# Changing a nanobody's interface with a bacterial YlxR domain-containing protein

Target, a bacterial YlxR domain-containing protein: MEPVRTCVGCRTRAPRSSLLRIVARDGALVIDEKAVLPGRGAWVHDTDRCVSTALQRRAFGRALRVATPLDTAALDARTTRESLQRNG

Starting nanobody, numbered sequentially along the chain: QVQLVESGGGLVQAGGSLRLSCAASGYTSSIHATGWFRQAPGKEREGVAAMILSSDTELYADSVKGRFTISRDKGKNTVYLQMDSLKPEDTATYYCAAILKGSPNYSFSHWGQGTQVTVSS

Here is the predicted structure of the unmutated complex.
Amino acid sequence: MEPVRTCVGCRTRAPRSSLLRIVARDGALVIDEKAVLPGRGAWVHDTDRCVSTALQRRAFGRALRVATPLDTAALDARTTRESLQRNG
Amino acid sequence: QVQLVESGGGLVQAGGSLRLSCAASGYTSSIHATGWFRQAPGKEREGVAAMILSSDTELYADSVKGRFTISRDKGKNTVYLQMDSLKPEDTATYYCAAILKGSPNYSFSHWGQGTQVTVSS
């Protein structure tokens, strides 16, 4: 039985293996590709739609229980890279 | 409204260099990222490079890493693509495009008209 988590973008439940784990470190969002970093995690589908929705709604700070603004550069870069690869 | 205009294309011998410019006008503060795409005859358009303007983060396609450099001039609202060590395979129409802040799916929604780059052997 695989654990499930709720995607902070679309708010639906999904198997943990289908989701990207995000943690906060030193005021920034960090992508935890292998889901091994310590601390509270937020989970999101690794799609432009879910990541962008979570960013626009500031869902990561809420899920990670961080009151101060977090640097989103790592996720901005991931979504922009995917758009570049998607031919637009 | 945001408008993008490319310039700097031309004919160059293999091994040579060219610098493309993408001048943005209109509500340029709304731009999240500016990218370069290219399309050769008979091929799909492909992404080449992009810059996220808030952080100056540079992104490159594997085929151009080490040869192309994206940069910008904040004062002129202009993004540049320096293309060095050019190969015949780089021959294409090059397009500048922008992702606007708040756009769904971080899509490139605004496009220039394109500039031709031809690399002869």

All structures and effects on binding were computed, reflecting how a structure prediction model judged the interface, and none was measured.

1. The first trial combined the nanobody changes H32F in CDR1 and Y106V in CDR3, and was predicted to improve binding. F32 lay against target D76, as histidine had. Valine gave up tyrosine's hydrogen bond to target D76 and its packing with S52 and L55, but kept T79 and the backbone bond to S83, and reached D48. Binder P104 gained a backbone hydrogen bond to target S52. Neither change could be credited alone, and both entered the baseline.

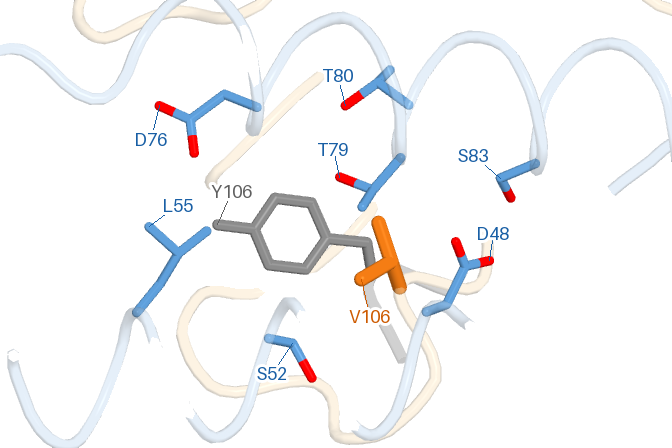
Y106V, with the old side chain gray, the new one orange, and target residues including D48, D76, T79 and S83 blue. The close-ups each come from a single predicted structure, whose polar contacts are dashed; a bond that most other predictions lack is treated as absent in the text.

2. V106R and S107D, both in CDR3, were predicted to be neutral, so the baseline stayed. R106 formed a salt bridge with target D76 and a hydrogen bond to T79, while D107 paired with target R86. The loop's backbone gained a bond to target Q56 and lost the one to S52. The new charge pairs brought no net benefit, possibly because one change offset the other.

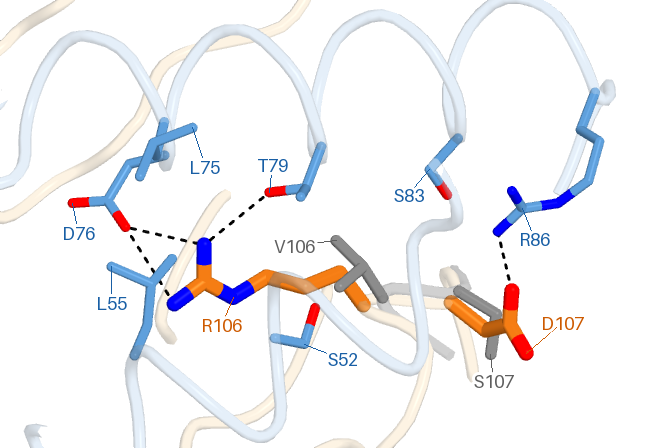
V106R and S107D beside target D76, T79, S83 and R86.

3. With F32Y in CDR1 and N105Y in CDR3, predicted affinity was lower. Y32 added a hydrogen bond to target D76, and Y105 rested against target R49, which asparagine had only grazed. These apparent gains did not explain the decline, and the pair was dropped.

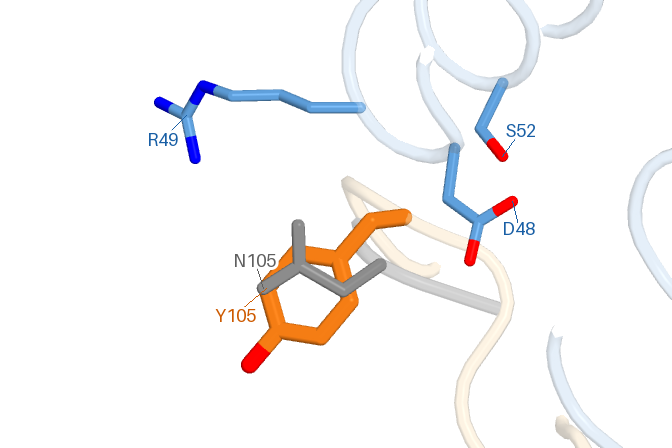
N105Y near target D48, R49 and S52.

4. Pairing F32L with G102R in CDR3 underperformed the baseline in silico. Leucine still met target D76, but R102 lost glycine's backbone hydrogen bond to target Q56. Binder I99 gained contact with target T80, while binder F108 left target L84. Glycine may allow a loop shape that other residues adopt less easily, although its role was not isolated.

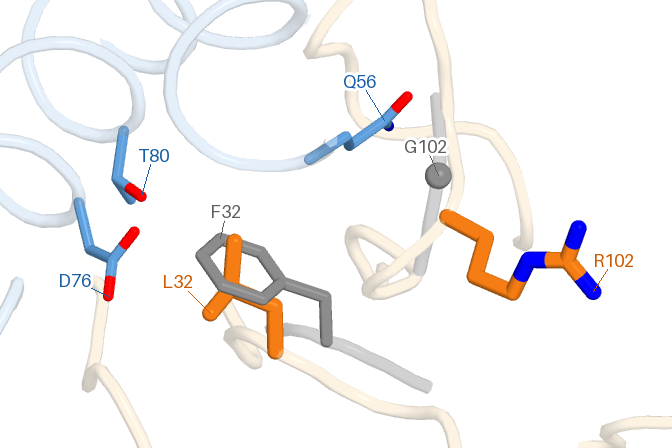
F32L and G102R with target Q56, D76 and T80.

5. I52H in CDR2, together with V106F, was predicted to impair binding severely. In the baseline, I52 covered target D76, A77 and T80, and V106 touched target D48 and T79. The variant could not be placed reliably, leaving no new contacts to interpret. A polar ring may have been a poor substitute for isoleucine against this helix.

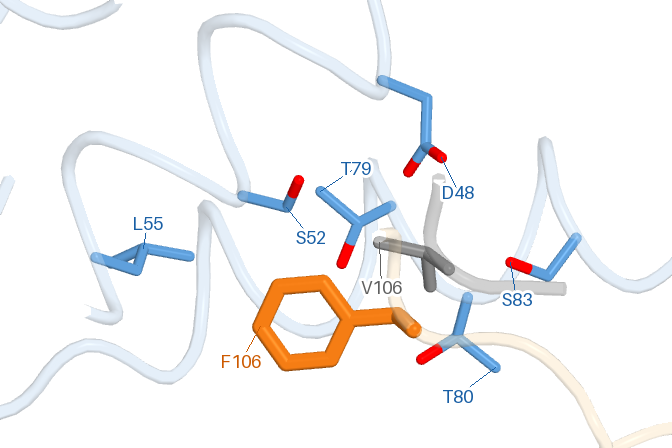
V106F among target D48, S52, L55, T79 and S83.

6. The CDR2 changes A50M and L59S made the modelled interface deteriorate sharply. A50 had sat against target L84, and L59 against target T80 and R81. No dependable binding geometry emerged afterwards. Methionine could have crowded a space suited to alanine, serine could have removed useful nonpolar surface, or both.

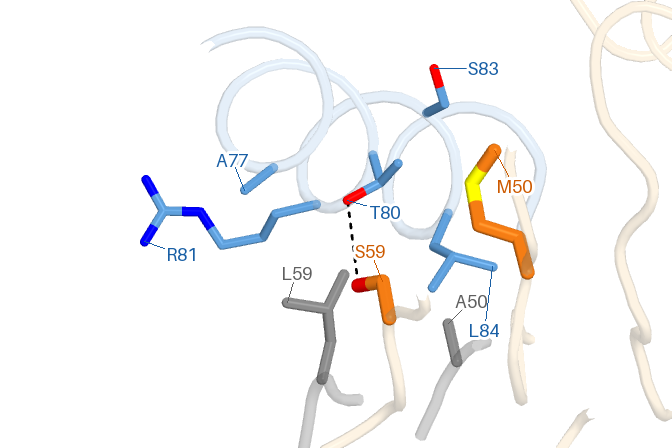
A50M and L59S facing target T80, R81 and L84.

7. L59D with N105Q was predicted to be deleterious. D59 formed a salt bridge with target R81 but lost leucine's packing against T80, and Q105 made only glancing contacts. Binder V106 and F108 also lost their packing with target D48 and L84, respectively. The charge pair apparently did not make up for the looser fit.

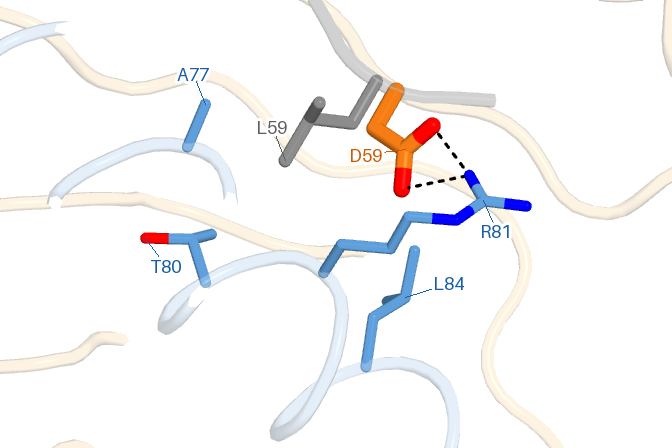
L59D alongside target A77, T80, R81 and L84.

8. When L59R was combined with I99L in CDR3, predicted affinity was far lower. I99 had only skimmed target T80 and S83, and the new complex was too uncertain to read. Arginine at binder position 59 would have put a positive charge near target R81 in place of leucine's packing, a plausible but unproven cause.

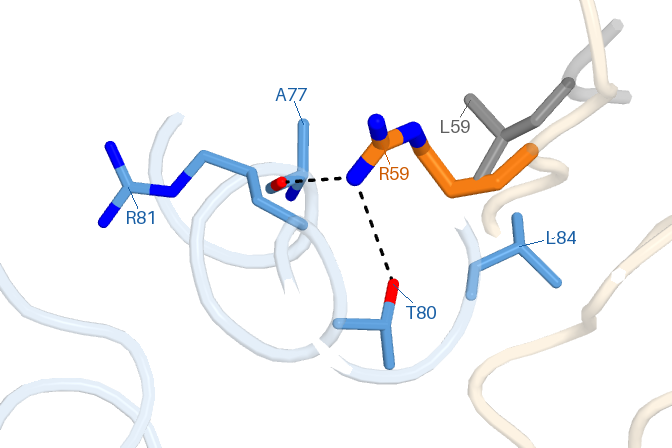
L59R with target A77, T80, R81 and L84.

9. A33L in CDR1 and P104W in CDR3 greatly underperformed in silico. A33 had lain just within reach of target T80, and the P104 backbone had bonded to target S52. The model found no trustworthy placement for the variant. Both changes added bulk, and removing proline may also have loosened the loop.

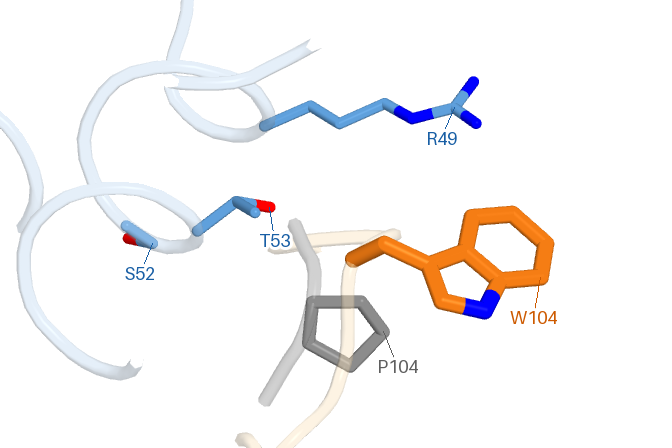
P104W near target R49, S52 and T53.

10. T57L in CDR2 and S107P were predicted to impair binding. L57 gained packing with target A77, but binder I52 lost its own contact there. P107 remained marginal, while binder P104 lost its bond to target S52 and binder V106 parted from target D48. Proline's restricted backbone may have distorted CDR3, though the trial did not separate the changes.

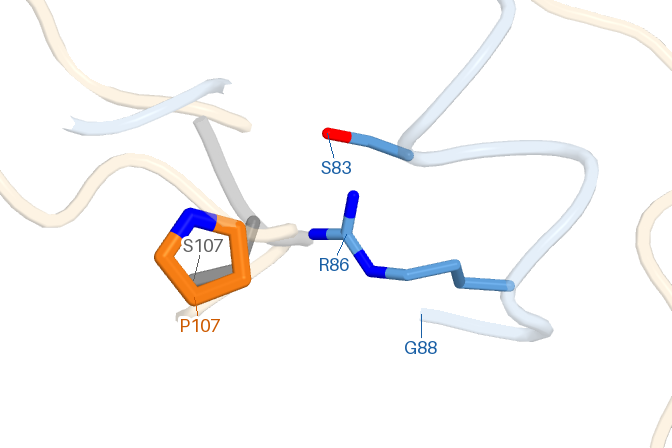
S107P beside target S83, R86 and G88.

11. Combining L59S with S107N was predicted to be strongly deleterious. N107 gained a hydrogen bond to target R86, but S59 merely brushed the helix where leucine had covered target T80 and R81. Every replacement of L59 had now accompanied a decline, suggesting that its nonpolar bulk mattered, although none was tested alone.

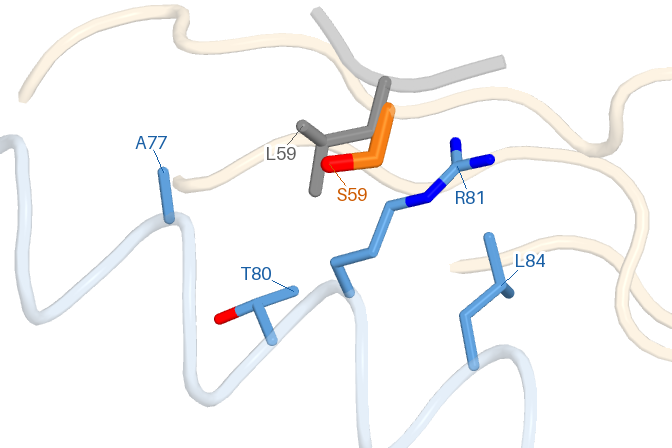
L59S opposite target A77, T80, R81 and L84.

12. After the CDR3 changes S103T and F108M, the modelled interface deteriorated. Binder position 103 was peripheral with either residue. M108 contacted target G88 and bonded to its backbone, but gave up phenylalanine's packing with target S83 and L84. Losing the aromatic ring seemed the likelier cost, and the baseline remained that of trial 1.

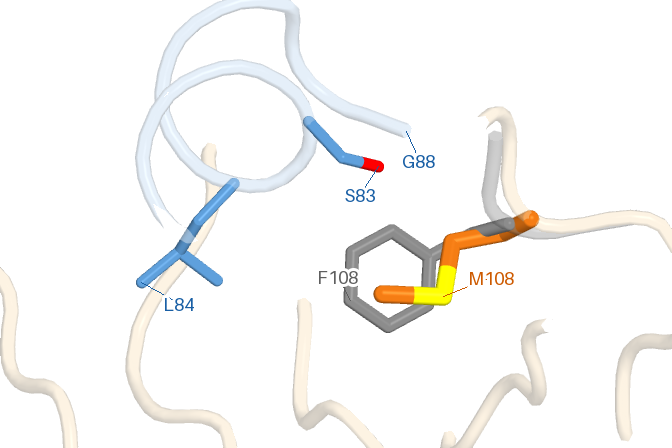
F108M with target S83, L84 and G88.

13. N105T and V106R were predicted to be beneficial and joined the baseline. T105 settled against target D48 and R49, which asparagine had hardly reached. R106 kept valine's contacts and added a salt bridge to target D76, a hydrogen bond to T79 and a backbone bond to D48, although binder P104 lost its bond to target S52. Since V106R had been neutral alongside S107D, its partner evidently mattered: threonine may have helped, aspartate may have hurt, or both.

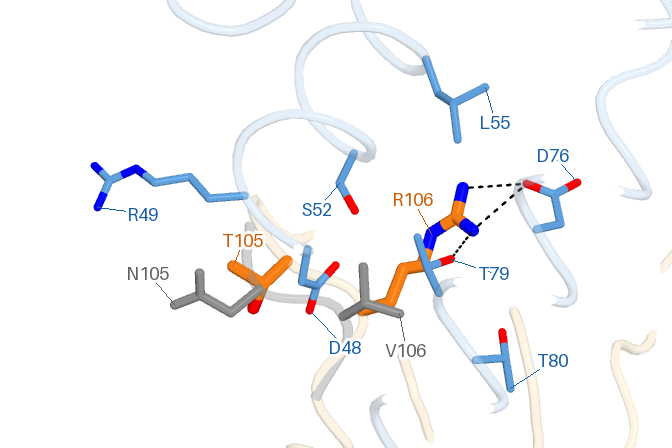
N105T and V106R among target D48, R49, D76 and T79.

14. With T57I and S103T, predicted affinity was higher, and both were carried forward. I57 lay across target A73 and A77, whereas threonine had scarcely met A77. T103 lost the backbone hydrogen bond that serine made to target Q56 in the baseline. The contacts pointed to hydrophobic packing on the alanines as the likelier gain. Leucine had reached only target A77 in trial 10, so side-chain shape or the accompanying change may have made the difference.

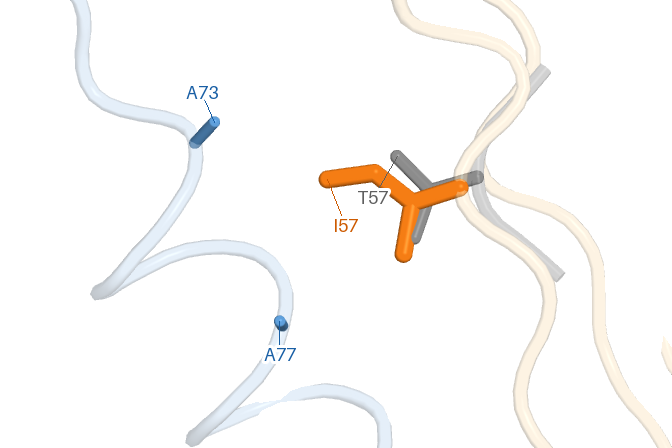
T57I next to target A73 and A77.

15. I52V and T105S underperformed the new baseline in silico. V52 kept target D76 and T80 but lost A77, while S105 no longer packed against target D48 and R49. Binder R106 also lost its backbone bond to target D48, and binder F108 its contact with target L84. Even trimming a single carbon from each side chain seemed to loosen the fit.

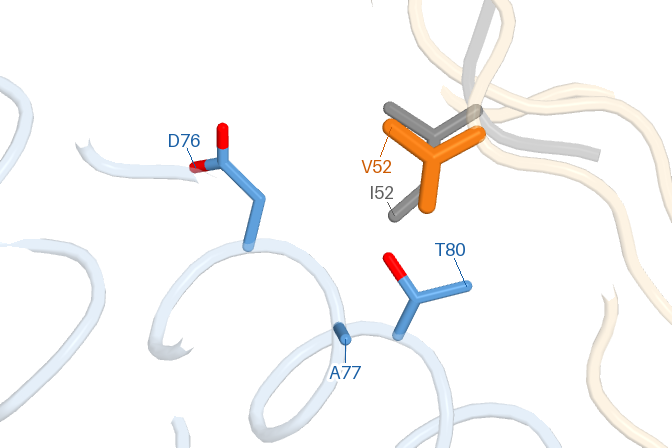
I52V facing target D76, A77 and T80.

16. F32E and G102H were predicted to impair binding. E32 placed a negative charge beside target D76, and H102 lost the backbone bond to target Q56, as arginine had in trial 4. Binder R106 gained contacts with target D76 and T80, but repulsion and the missing bond probably outweighed them. The baseline was retained.

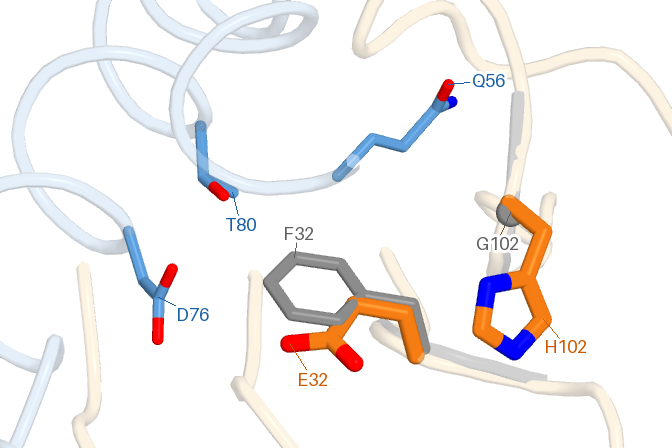
F32E and G102H near target Q56, D76 and T80.

17. A33I with I52F gave much lower predicted affinity, and neither was kept. I33 pressed against target T80, and F52 touched the same residues as isoleucine had. Further away, binder G47 bonded to the backbone of target L84, and binder R106 reached target S52 and L55. However, binder T105 and R106 lost their packing with target D48 and R49 and the backbone bond to D48, respectively. The added bulk may have shifted how the nanobody sat.

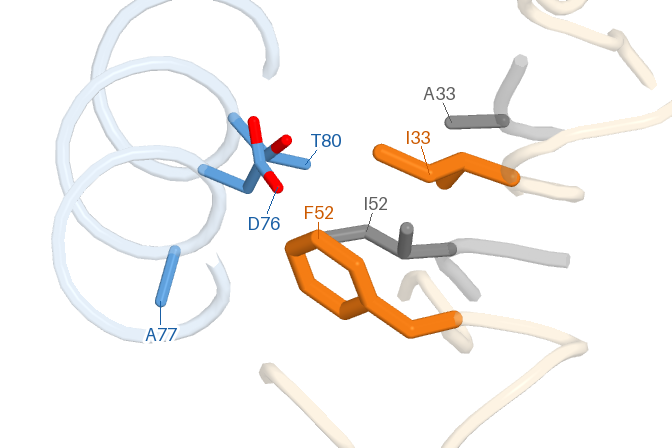
A33I and I52F beside target D76, A77 and T80.

The best design came from trial 14. It carried H32F, T57I, S103T, N105T and Y106R, had a confidently modelled interface, and far outperformed the starting nanobody in silico.

Final sequence: QVQLVESGGGLVQAGGSLRLSCAASGYTSSIFATGWFRQAPGKEREGVAAMILSSDIELYADSVKGRFTISRDKGKNTVYLQMDSLKPEDTATYYCAAILKGTPTRSFSHWGQGTQVTVSS

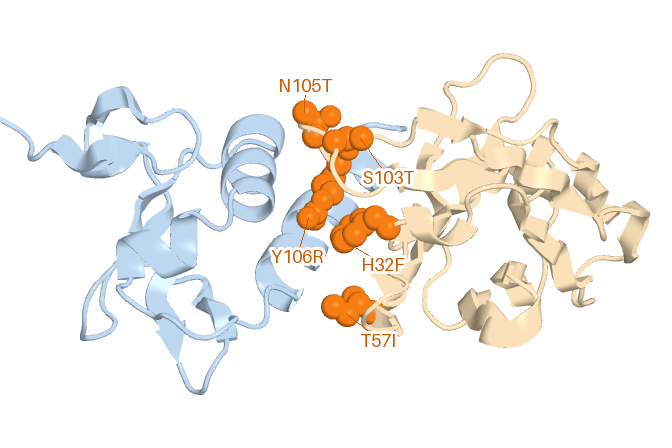
The whole final complex, with the target pale blue, the binder pale orange and side chains that differ from the start as orange spheres.

Because changes came in pairs, the preferences at single positions are inferences. The predictions favored aliphatic side chains along the target helix from A73 to L84: isoleucine at binder positions 52 and 57, leucine at 59 and a small alanine at 50. They also favored aromatic packing, with binder F32 against target D76 and binder F37 and F108 around target L84 and G88, while framework R45 hydrogen-bonded to target N87. In CDR3, the preferred combination was G102 for its backbone bond to target Q56, T105 against target D48 and R49, and R106 engaging target D76, T79 and S83.

The predictions disfavored designs with extra bulk at binder positions 33, 50 or 104, a ring or a shorter chain at 52, polar or charged residues at 59, an acid at 32, large residues at 102, or proline at 107. A new hydrogen bond or salt bridge generally did not compensate in the model for losing close packing.